# Fitting a nanobody to a DUF6434 domain-containing protein

A surface that mixes charged and amide side chains with small nonpolar patches asks a binder to bury carbon without stranding polar groups away from water. The site on this DUF6434 domain-containing protein posed that problem across its helices and adjoining loops. All structures and binding outcomes here came from prediction, and none was measured.

Target sequence: MAEQESAFDWHSDHITESTPVTSTYRNTQNVRRFLQENCGPDFRFNREFMAWIKNGEAKTMGEVAIEWQKRSKRKG

Starting nanobody: DVQLVESGGGLVQPGGSLRLSCAASGFTFKNYSMGWFRQAPGKEREFIGAIRRSDGTTYYAVSEKGRFTISRDNSKNTLYLQMNSLRPEDTAVYYCAATRLQLRDYSRASYYAYWGQGTLVTVSS

Backbone model:
């Protein structure tokens, strides 16, 4: 955990579904690409979703992608 | 609207076979990896297996290898589960699920966005 946290670069490192959302999380182009690949080309950040990502609850980037998809289905 | 609808469940004798189907609509089926899960009464949901979207590679829970076969037909938007040599402990509600995620581990239900309602399989004499 500490080794991975200290070495992880949200701008350039490879993000996978198991990548934890940590206190160093940043809303980078790298993160956007991951979410577009895993959610589809219509993925867009919004203020409510970004707040949820950073809310301090344990979650992985895979779970972030799934939550967006669930929210998008509910919105129609 | 996204829908997954399982069918083919029913009552079967021990040693018998069943083929389950999962009809998908409302999304581009070929772009999703698909999984089968089951849940017996009073038990946690259990992963059975999955089939990867890009190349059709299959993954099976160790306990189910050899008896169950997963396949898909992208032209019919349908996922299949062939179950052979059924046993009473296979009695459960069977669910299909879909994910767009590129996964290393397909066994985690939390990584599937869309789920069917389930179809009941009862294995009893």
């Amino acid at each position: 955990m500490a080794e991975q946290e200290s070495a992880f670069d949200w701008h350039s490192d490879h993000i996978t579904e198991s990548t934890p959302v940590t206190s160093t999380y940043r809303n980078t182009q790298n993160v956007r690409r991951f979410l577009q690949e895993n959610c589809g080309p219509d993925f867009r950040f919004n203020r409510e979703f970004m707040a949820w990502i950073k809310n301090g609850e344990a979650k992985t980037m895979g779970e972030v992608a799934i939550e967006w998809q669930k929210r998008s289905k509910r919105k129609g | 609207d996204v829908q997954l609808v399982e069918s083919g469940g029913g009552l079967v004798q021990p040693g018998g076979s069943l083929r389950l189907s999962c009809a998908a609509s409302g999304f581009t089926f070929k772009n999703y990896s698909m999984g089968w899960f089951r849940q017996a009464p009073g038990k946690e949901r259990e992963f059975i297996g999955a089939i990867r979207r890009s190349d059709g590679t299959t993954y099976y829970a160790v306990s189910e290898k050899g008896r169950f076969t997963i396949s898909r037909d992208n032209s019919k938007n349908t996922l299949y589960l062939q179950m052979n040599s059924l046993r009473p402990e296979d009695t459960a509600v069977y669910y299909c699920a879909a994910t767009r995620l590129q996964l290393r581990d397909y066994s985690r239900a939390s990584y599937y966005a869309y789920w069917g309602q389930g179809t009941l399989v009862t294995v009893s004499s």

Residues are numbered sequentially along each chain, without an antibody numbering scheme. The starting nanobody engaged mainly through its third binding loop, CDR3, which reached target Glu17, the stretch from Asn38 to Gly40, and the helix bearing Ile66. Each mutant was made from the baseline, the best design up to that point, and compared with it. All mutations were in the binder.

## 1. Position 102

The first mutant carried leucine in place of Gln102, a CDR3 residue whose backbone hydrogen-bonded to target Asn38. Its predicted association with the target was on par with the baseline, which was retained.

Leucine kept the bond, as a main-chain interaction allows. Binder Arg53 gained a hydrogen bond to the target's Glu37 backbone and binder Leu101 reached target Ala65, without evident benefit.

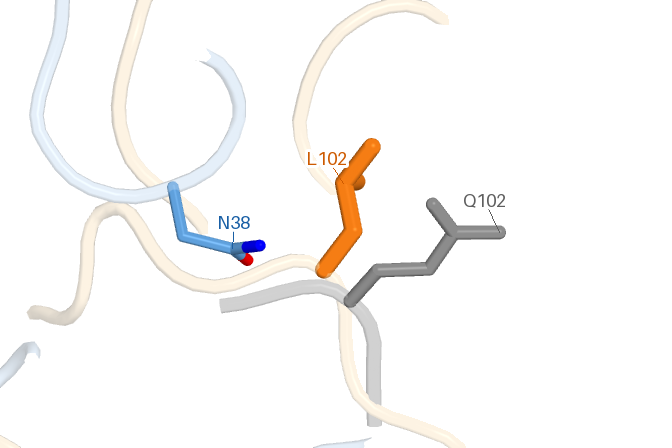
Leucine in place of Gln102 beside target Asn38, with the old side chain gray, the new one orange and the target blue. Each close-up shows one of several predicted models, with close polar atoms joined by dashes; the discussion ignores those that don't recur across predictions.

## 2. Positions 100 and 111

Leucine in place of Arg100 was paired with arginine in place of Tyr111, both in CDR3. Arg100 had rested against target Asn38, Cys39 and Gly40. Tyr111 had contacted target Glu17, Gly62 and Glu63, hydrogen-bonding to Thr60 and the Glu17 backbone. Computed binding came out weaker than for the baseline.

No reliable arrangement of the complex emerged. Losing tyrosine's combination of ring packing and hydrogen bonding was a plausible cause, though neither mutation was isolated.

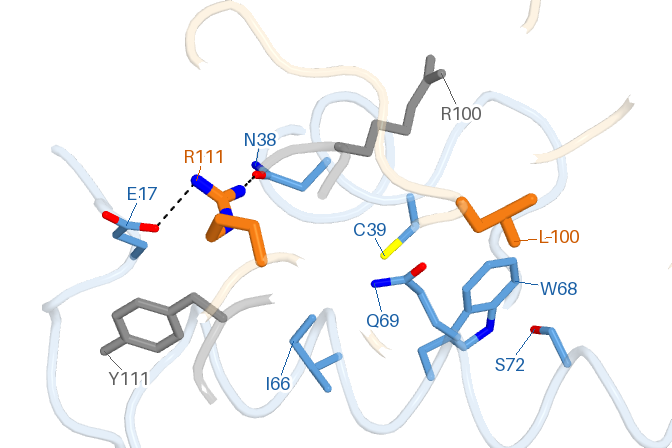
Leucine in place of Arg100 and arginine in place of Tyr111, with target residues including Glu17, Asn38 and Ile66.

## 3. Position 104

Serine went in place of Arg104, whose backbone in CDR3 hydrogen-bonded to target Glu17. By prediction, this binder was likely tighter, and it became the baseline.

Serine preserved the backbone bond and added a side-chain hydrogen bond to the same glutamate. A short hydroxyl-bearing side chain can meet a nearby carboxylate while giving up little freedom, which may have helped in this version of the loop.

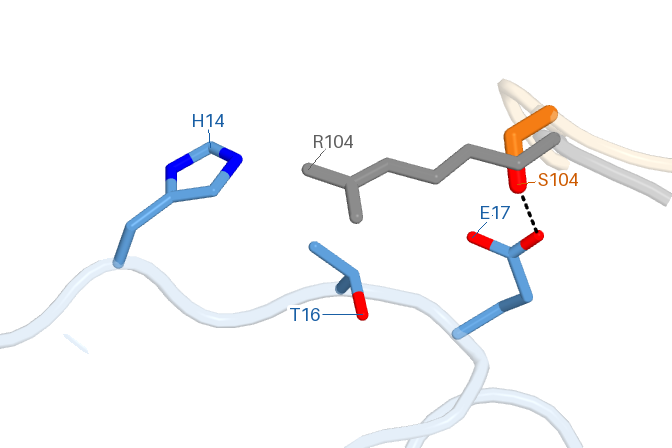
Serine in place of Arg104 near target His14, Thr16 and Glu17.

## 4. Positions 100 and 104

This mutant combined leucine in place of Arg100, then touching target Cys39, with arginine in place of Ser104, the partner of target Glu17. Modelled association was disfavored relative to the baseline.

Leu100 only grazed target Asn38. Arg104 kept the backbone bond and lay against target Thr16 but lacked serine's side-chain bond. Either change could have outweighed a new hydrogen bond between binder Ser110 and target Glu63.

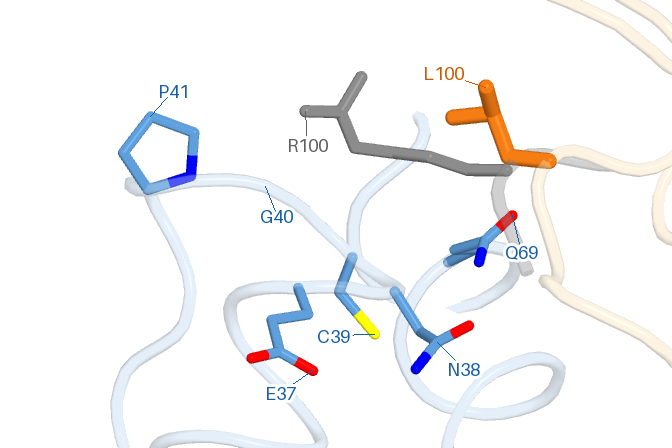
Leucine in place of Arg100 beside target Glu37 through Pro41 and Gln69.

## 5. Position 101

Lysine was put in place of Leu101, a CDR3 residue seated among target Asn38, Gly62, Ala65 and Ile66. Predicted binding came out far weaker than for the baseline.

The nanobody could not be placed with certainty. This largely nonpolar patch probably offered lysine's charge too little compensation for leaving water.

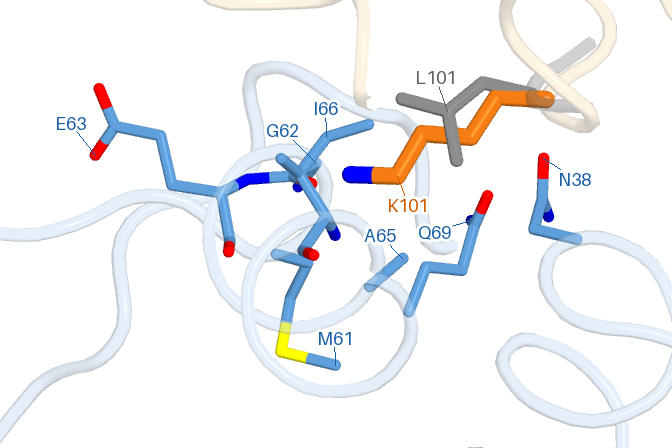
Lysine in place of Leu101, overlaid on the baseline pose near target Asn38, Gly62, Ala65 and Ile66.

## 6. Positions 99 and 114

Glutamine in place of Thr99 came with asparagine in place of Tyr114, at opposite ends of CDR3. Thr99 had brushed target Ile66, and Tyr114 target Gln69 and Lys73. The binder was predicted to be far looser than the baseline.

Its binding geometry was unresolved. Such light contacts hardly explained the loss, so one or both residues may have supported the loop's shape.

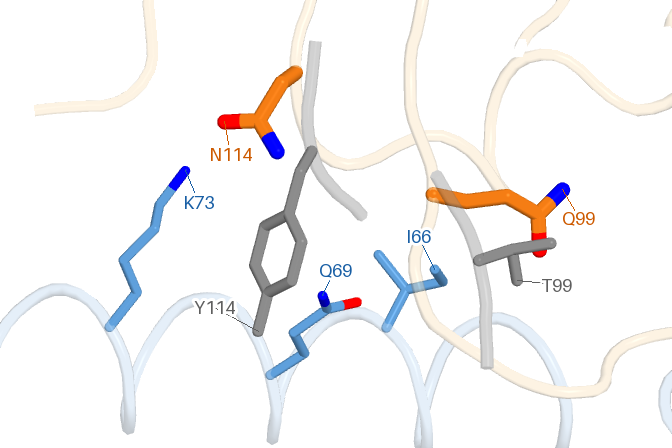
Glutamine in place of Thr99 and asparagine in place of Tyr114, with target Ile66, Gln69 and Lys73.

## 7. Positions 104 and 112

The mutations were histidine in place of Ser104, which bonded to target Glu17, and leucine in place of Tyr112, a CDR3 residue skimming target Ile66. Computed association was strongly disfavored relative to the baseline.

Without a dependable model of the complex, the effects of adding one ring and removing another could not be separated.

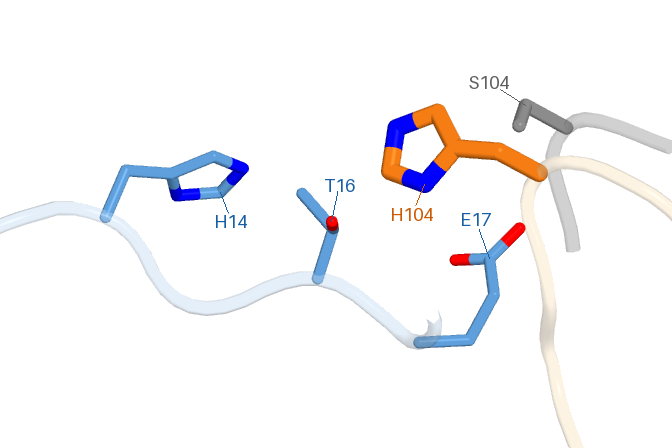
Histidine in place of Ser104 near target His14, Thr16 and Glu17.

## 8. Positions 100 and 103

Valine in place of Arg100 accompanied histidine in place of Leu103. The original CDR3 residues had leaned on target Cys39 and Glu17, respectively. Modelled binding came out much weaker than for the baseline.

No trustworthy pose was found. Valine may have been too short for its patch, or histidine less suited than leucine to lying along the glutamate.

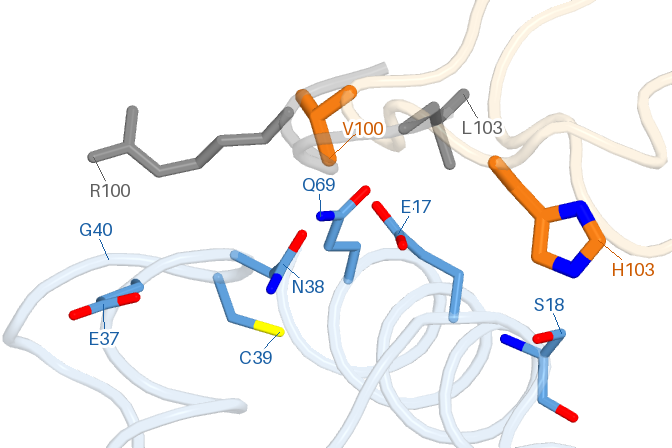
Valine in place of Arg100 and histidine in place of Leu103, with target residues including Glu17, Asn38 and Cys39.

## 9. Positions 28 and 110

Isoleucine went in place of Thr28, a CDR1 residue with no consistent target contact, and lysine in place of Ser110, a CDR3 residue lightly touching target Glu63 and Ile66. The prediction was for a tighter binder, and both mutations entered the baseline.

Lys110 settled against target Glu63, while Ile28 still had no stable partner. Opposite charges made lysine the likelier contributor, but the pair was never separated.

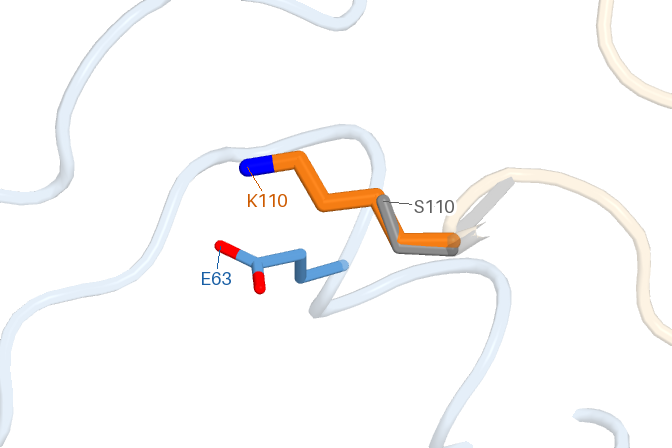
Lysine in place of Ser110 beside target Glu63.

## 10. Position 102

Leucine in place of Gln102 was tried on the updated baseline, where the glutamine's backbone still bonded to target Asn38. Predicted association was heavily disfavored.

The complex no longer had a well-defined arrangement, and the contacts did not explain why. A mutation tolerated in the starting sequence had become costly after changes at binder positions 28, 104 and 110.

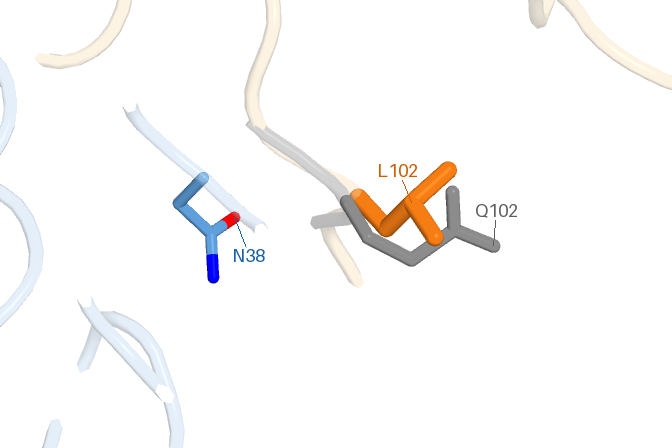
Leucine in place of Gln102, overlaid on the baseline pose beside target Asn38.

## 11. Position 100

This mutant had phenylalanine in place of Arg100, which lay along target Asn38, Cys39 and Gly40. Computed binding came out stronger, and the mutation was carried forward.

Phe100 covered target Glu37 through Pro41 and Gln69, and its backbone hydrogen-bonded to Gln69. Binder Arg53 and Tyr114 gained bonds to the backbones of target Glu37 and Gln69, respectively, although binder Lys110 lost its packing against target Glu63. A broad, rigid ring probably suited the surface around the target's glycine and proline better than a flexible or smaller side chain.

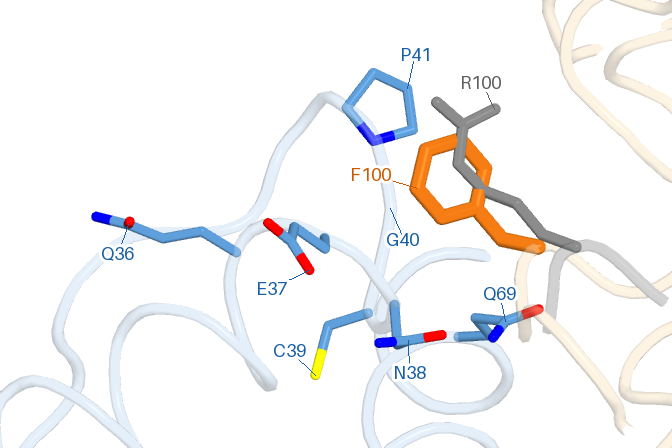
Phenylalanine in place of Arg100 beside target Gln36 through Pro41 and Gln69.

## 12. Positions 101 and 104

Valine in place of Leu101 was combined with arginine in place of Ser104. The leucine had contacted target Asn38, Gly62, Ala65 and Ile66, and the serine had bonded to target Glu17. This binder was expected to be tighter and became the baseline.

Val101 retained target Asn38 and Ile66. Arg104 kept the backbone bond to target Glu17, rested on Thr16 and hydrogen-bonded to His14, while binder Lys110 regained target Glu63. The His14 bond, absent with arginine earlier, might explain why a residue once bettered by serine now fitted. Neither mutation could be credited alone.

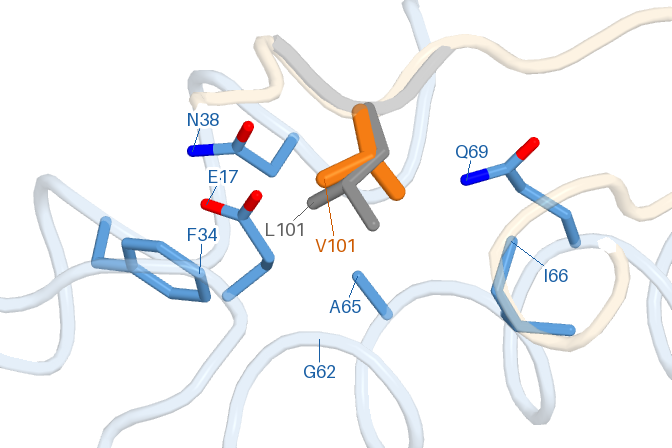
Valine in place of Leu101 among target residues including Asn38, Gly62, Ala65 and Ile66.

## 13. Position 53

Tyrosine was put in place of Arg53, the CDR2 residue hydrogen-bonded to the backbone of target Glu37. Modelled association was strongly disfavored relative to the baseline.

Tyrosine made no lasting target contact, and binder Tyr114 lost its bond to the target's Gln69 backbone. Arginine's long, flexible side chain probably delivered a hydrogen-bond donor where the stiffer phenol could not.

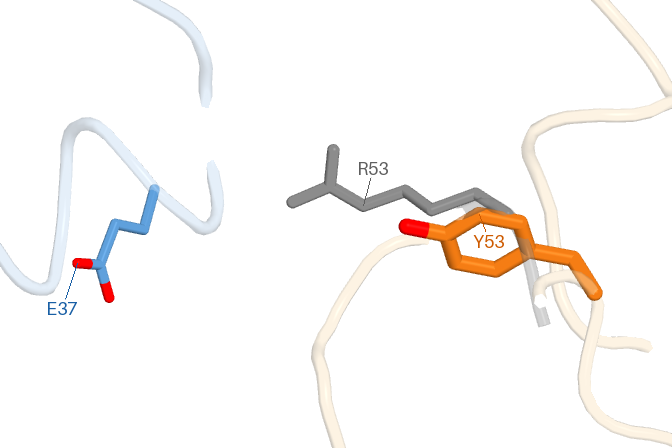
Tyrosine in place of Arg53 near target Glu37.

## 14. Position 100

Arginine returned in place of Phe100, which contacted target Glu37, Asn38, Gly40, Pro41 and Gln69. Predicted binding came out weaker than for the baseline.

Arginine kept the backbone bond to target Gln69, lay along Asn38 to Gly40 and added a bond to the Glu37 backbone. It gave up packing against Glu37, Pro41 and Gln69, suggesting that the ring's coverage was worth more than another hydrogen bond.

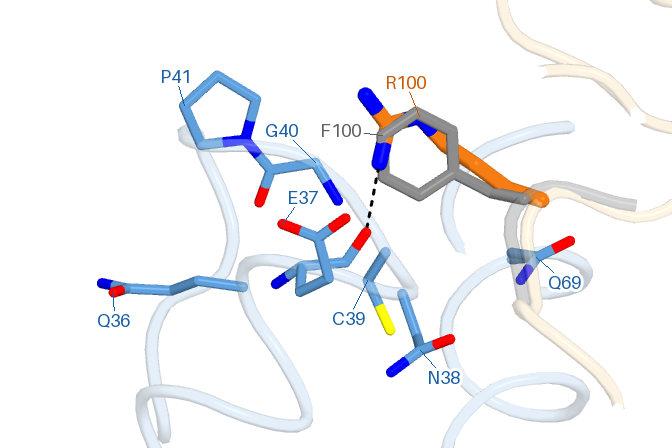
Arginine in place of Phe100 beside target Gln36 through Pro41 and Gln69.

## 15. Position 112

Leucine in place of Tyr112, which only brushed target Ile66, was now tried alone. By computation, the binder was likely far looser than the baseline.

Leucine grazed target Ile66 and Lys70, and the nanobody shifted. Its framework Val2 left target Lys73, and its Phe100 left target Glu37 and Gly40. Tyrosine therefore seemed to help position other residues despite making little contact itself.

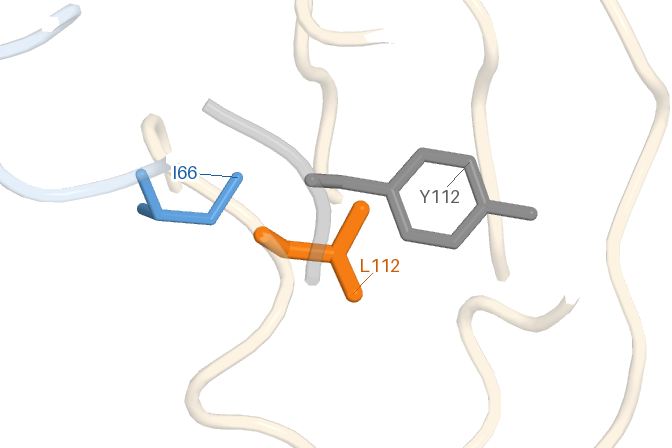
Leucine in place of Tyr112 near target Ile66.

## 16. Positions 99 and 102

Serine in place of Thr99 came with asparagine in place of Gln102. Thr99 had skimmed target Ile66 and Gln69, and the Gln102 backbone had bonded to target Asn38. Computed association was heavily disfavored relative to the baseline.

The binder's placement became uncertain. Each mutation removed just one carbon and kept the polar group, so the loop may have depended on exact shape at one or both positions.

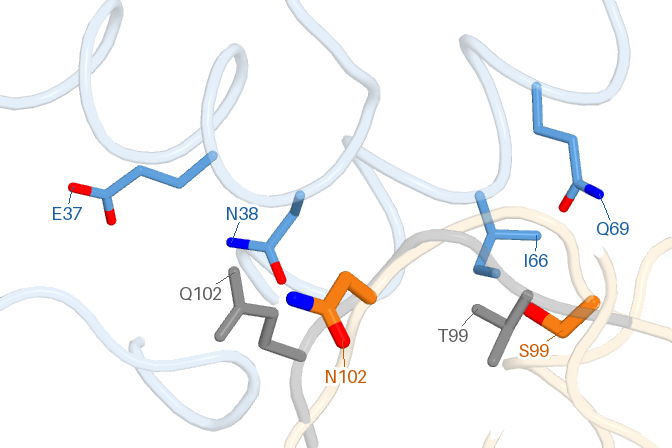
Serine in place of Thr99 and asparagine in place of Gln102, with target Glu37, Asn38, Ile66 and Gln69.

## 17. Positions 99 and 100

This mutant carried phenylalanine in place of Thr99, at the edge of target Ile66 and Gln69, and tyrosine in place of Phe100, on the patch around target Gly40. Modelled binding came out far weaker than for the baseline.

No convincing complex resulted. A ring at position 99 may have crowded the loop, so the loss could not be pinned on tyrosine's added hydroxyl.

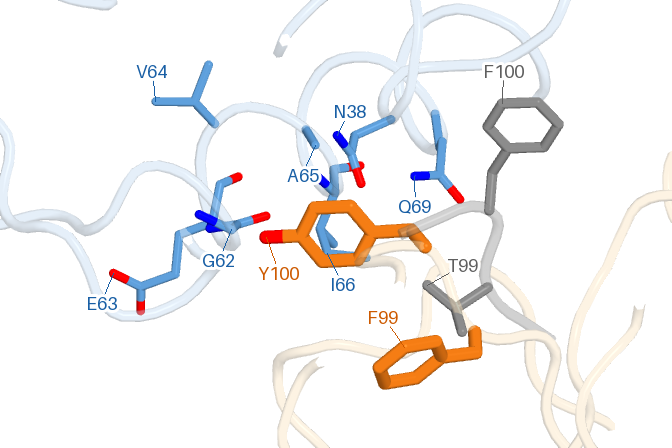
Phenylalanine in place of Thr99 and tyrosine in place of Phe100, overlaid on the baseline pose near target Asn38, Ile66 and Gln69.

## 18. Positions 100 and 110

Asparagine went in place of Phe100, which covered the target's Gly40 and Pro41 region, and methionine in place of Lys110, by then salt-bridged to target Glu63. The binder was predicted to be much looser than the baseline.

Its orientation could not be established. Losing the aromatic surface, the charge pair or both was the probable cause.

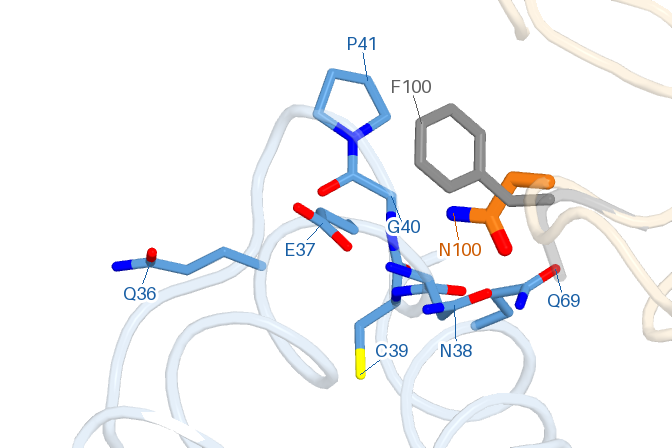
Asparagine in place of Phe100, overlaid on the baseline pose beside target Gln36 through Pro41 and Gln69.

## The resulting design and the target's preferences

Mutant 12 was the best design overall, with predicted binding far stronger than at the start. It carried isoleucine in place of Thr28, phenylalanine in place of Arg100, valine in place of Leu101 and lysine in place of Ser110. Position 104 had returned to arginine, and the interface was modelled with confidence.

Final nanobody: DVQLVESGGGLVQPGGSLRLSCAASGFIFKNYSMGWFRQAPGKEREFIGAIRRSDGTTYYAVSEKGRFTISRDNSKNTLYLQMNSLRPEDTAVYYCAATFVQLRDYSRAKYYAYWGQGTLVTVSS

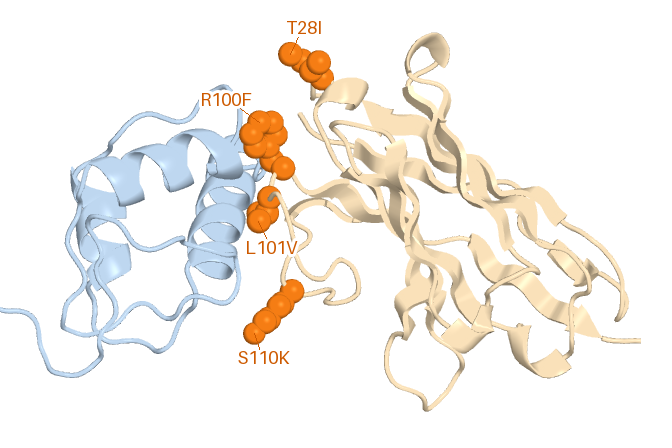
The final complex, with the target pale blue, the binder pale orange and side chains differing from the start as orange spheres.

The predictions favored a nonpolar pair in CDR3: phenylalanine at 100 over the target's Glu37 to Pro41 stretch, and valine or leucine at 101 against target Asn38 and Ile66. Around target Glu17, the favored design used Leu103, Tyr111 and backbone bonds from Arg104 and Asp105. Position 104 appeared to want a side chain that found its own hydrogen bond, whether serine to target Glu17 or, alongside Val101, arginine to target His14. Further out, it kept a long donor at 53 for the target's Glu37 backbone, a positive charge at 110 facing target Glu63, and Tyr114 along target Gln69 and Lys73.

The predictions argued against lysine at binder position 101, tyrosine at 53 and leucine at 112. Smaller side chains at 100 and replacements for Thr99 also fared poorly, though only paired mutations tested them. Keeping Thr99, Gln102 and Tyr112 was favored even though their side chains made little target contact, and tolerance of a mutation on one baseline did not ensure it on another.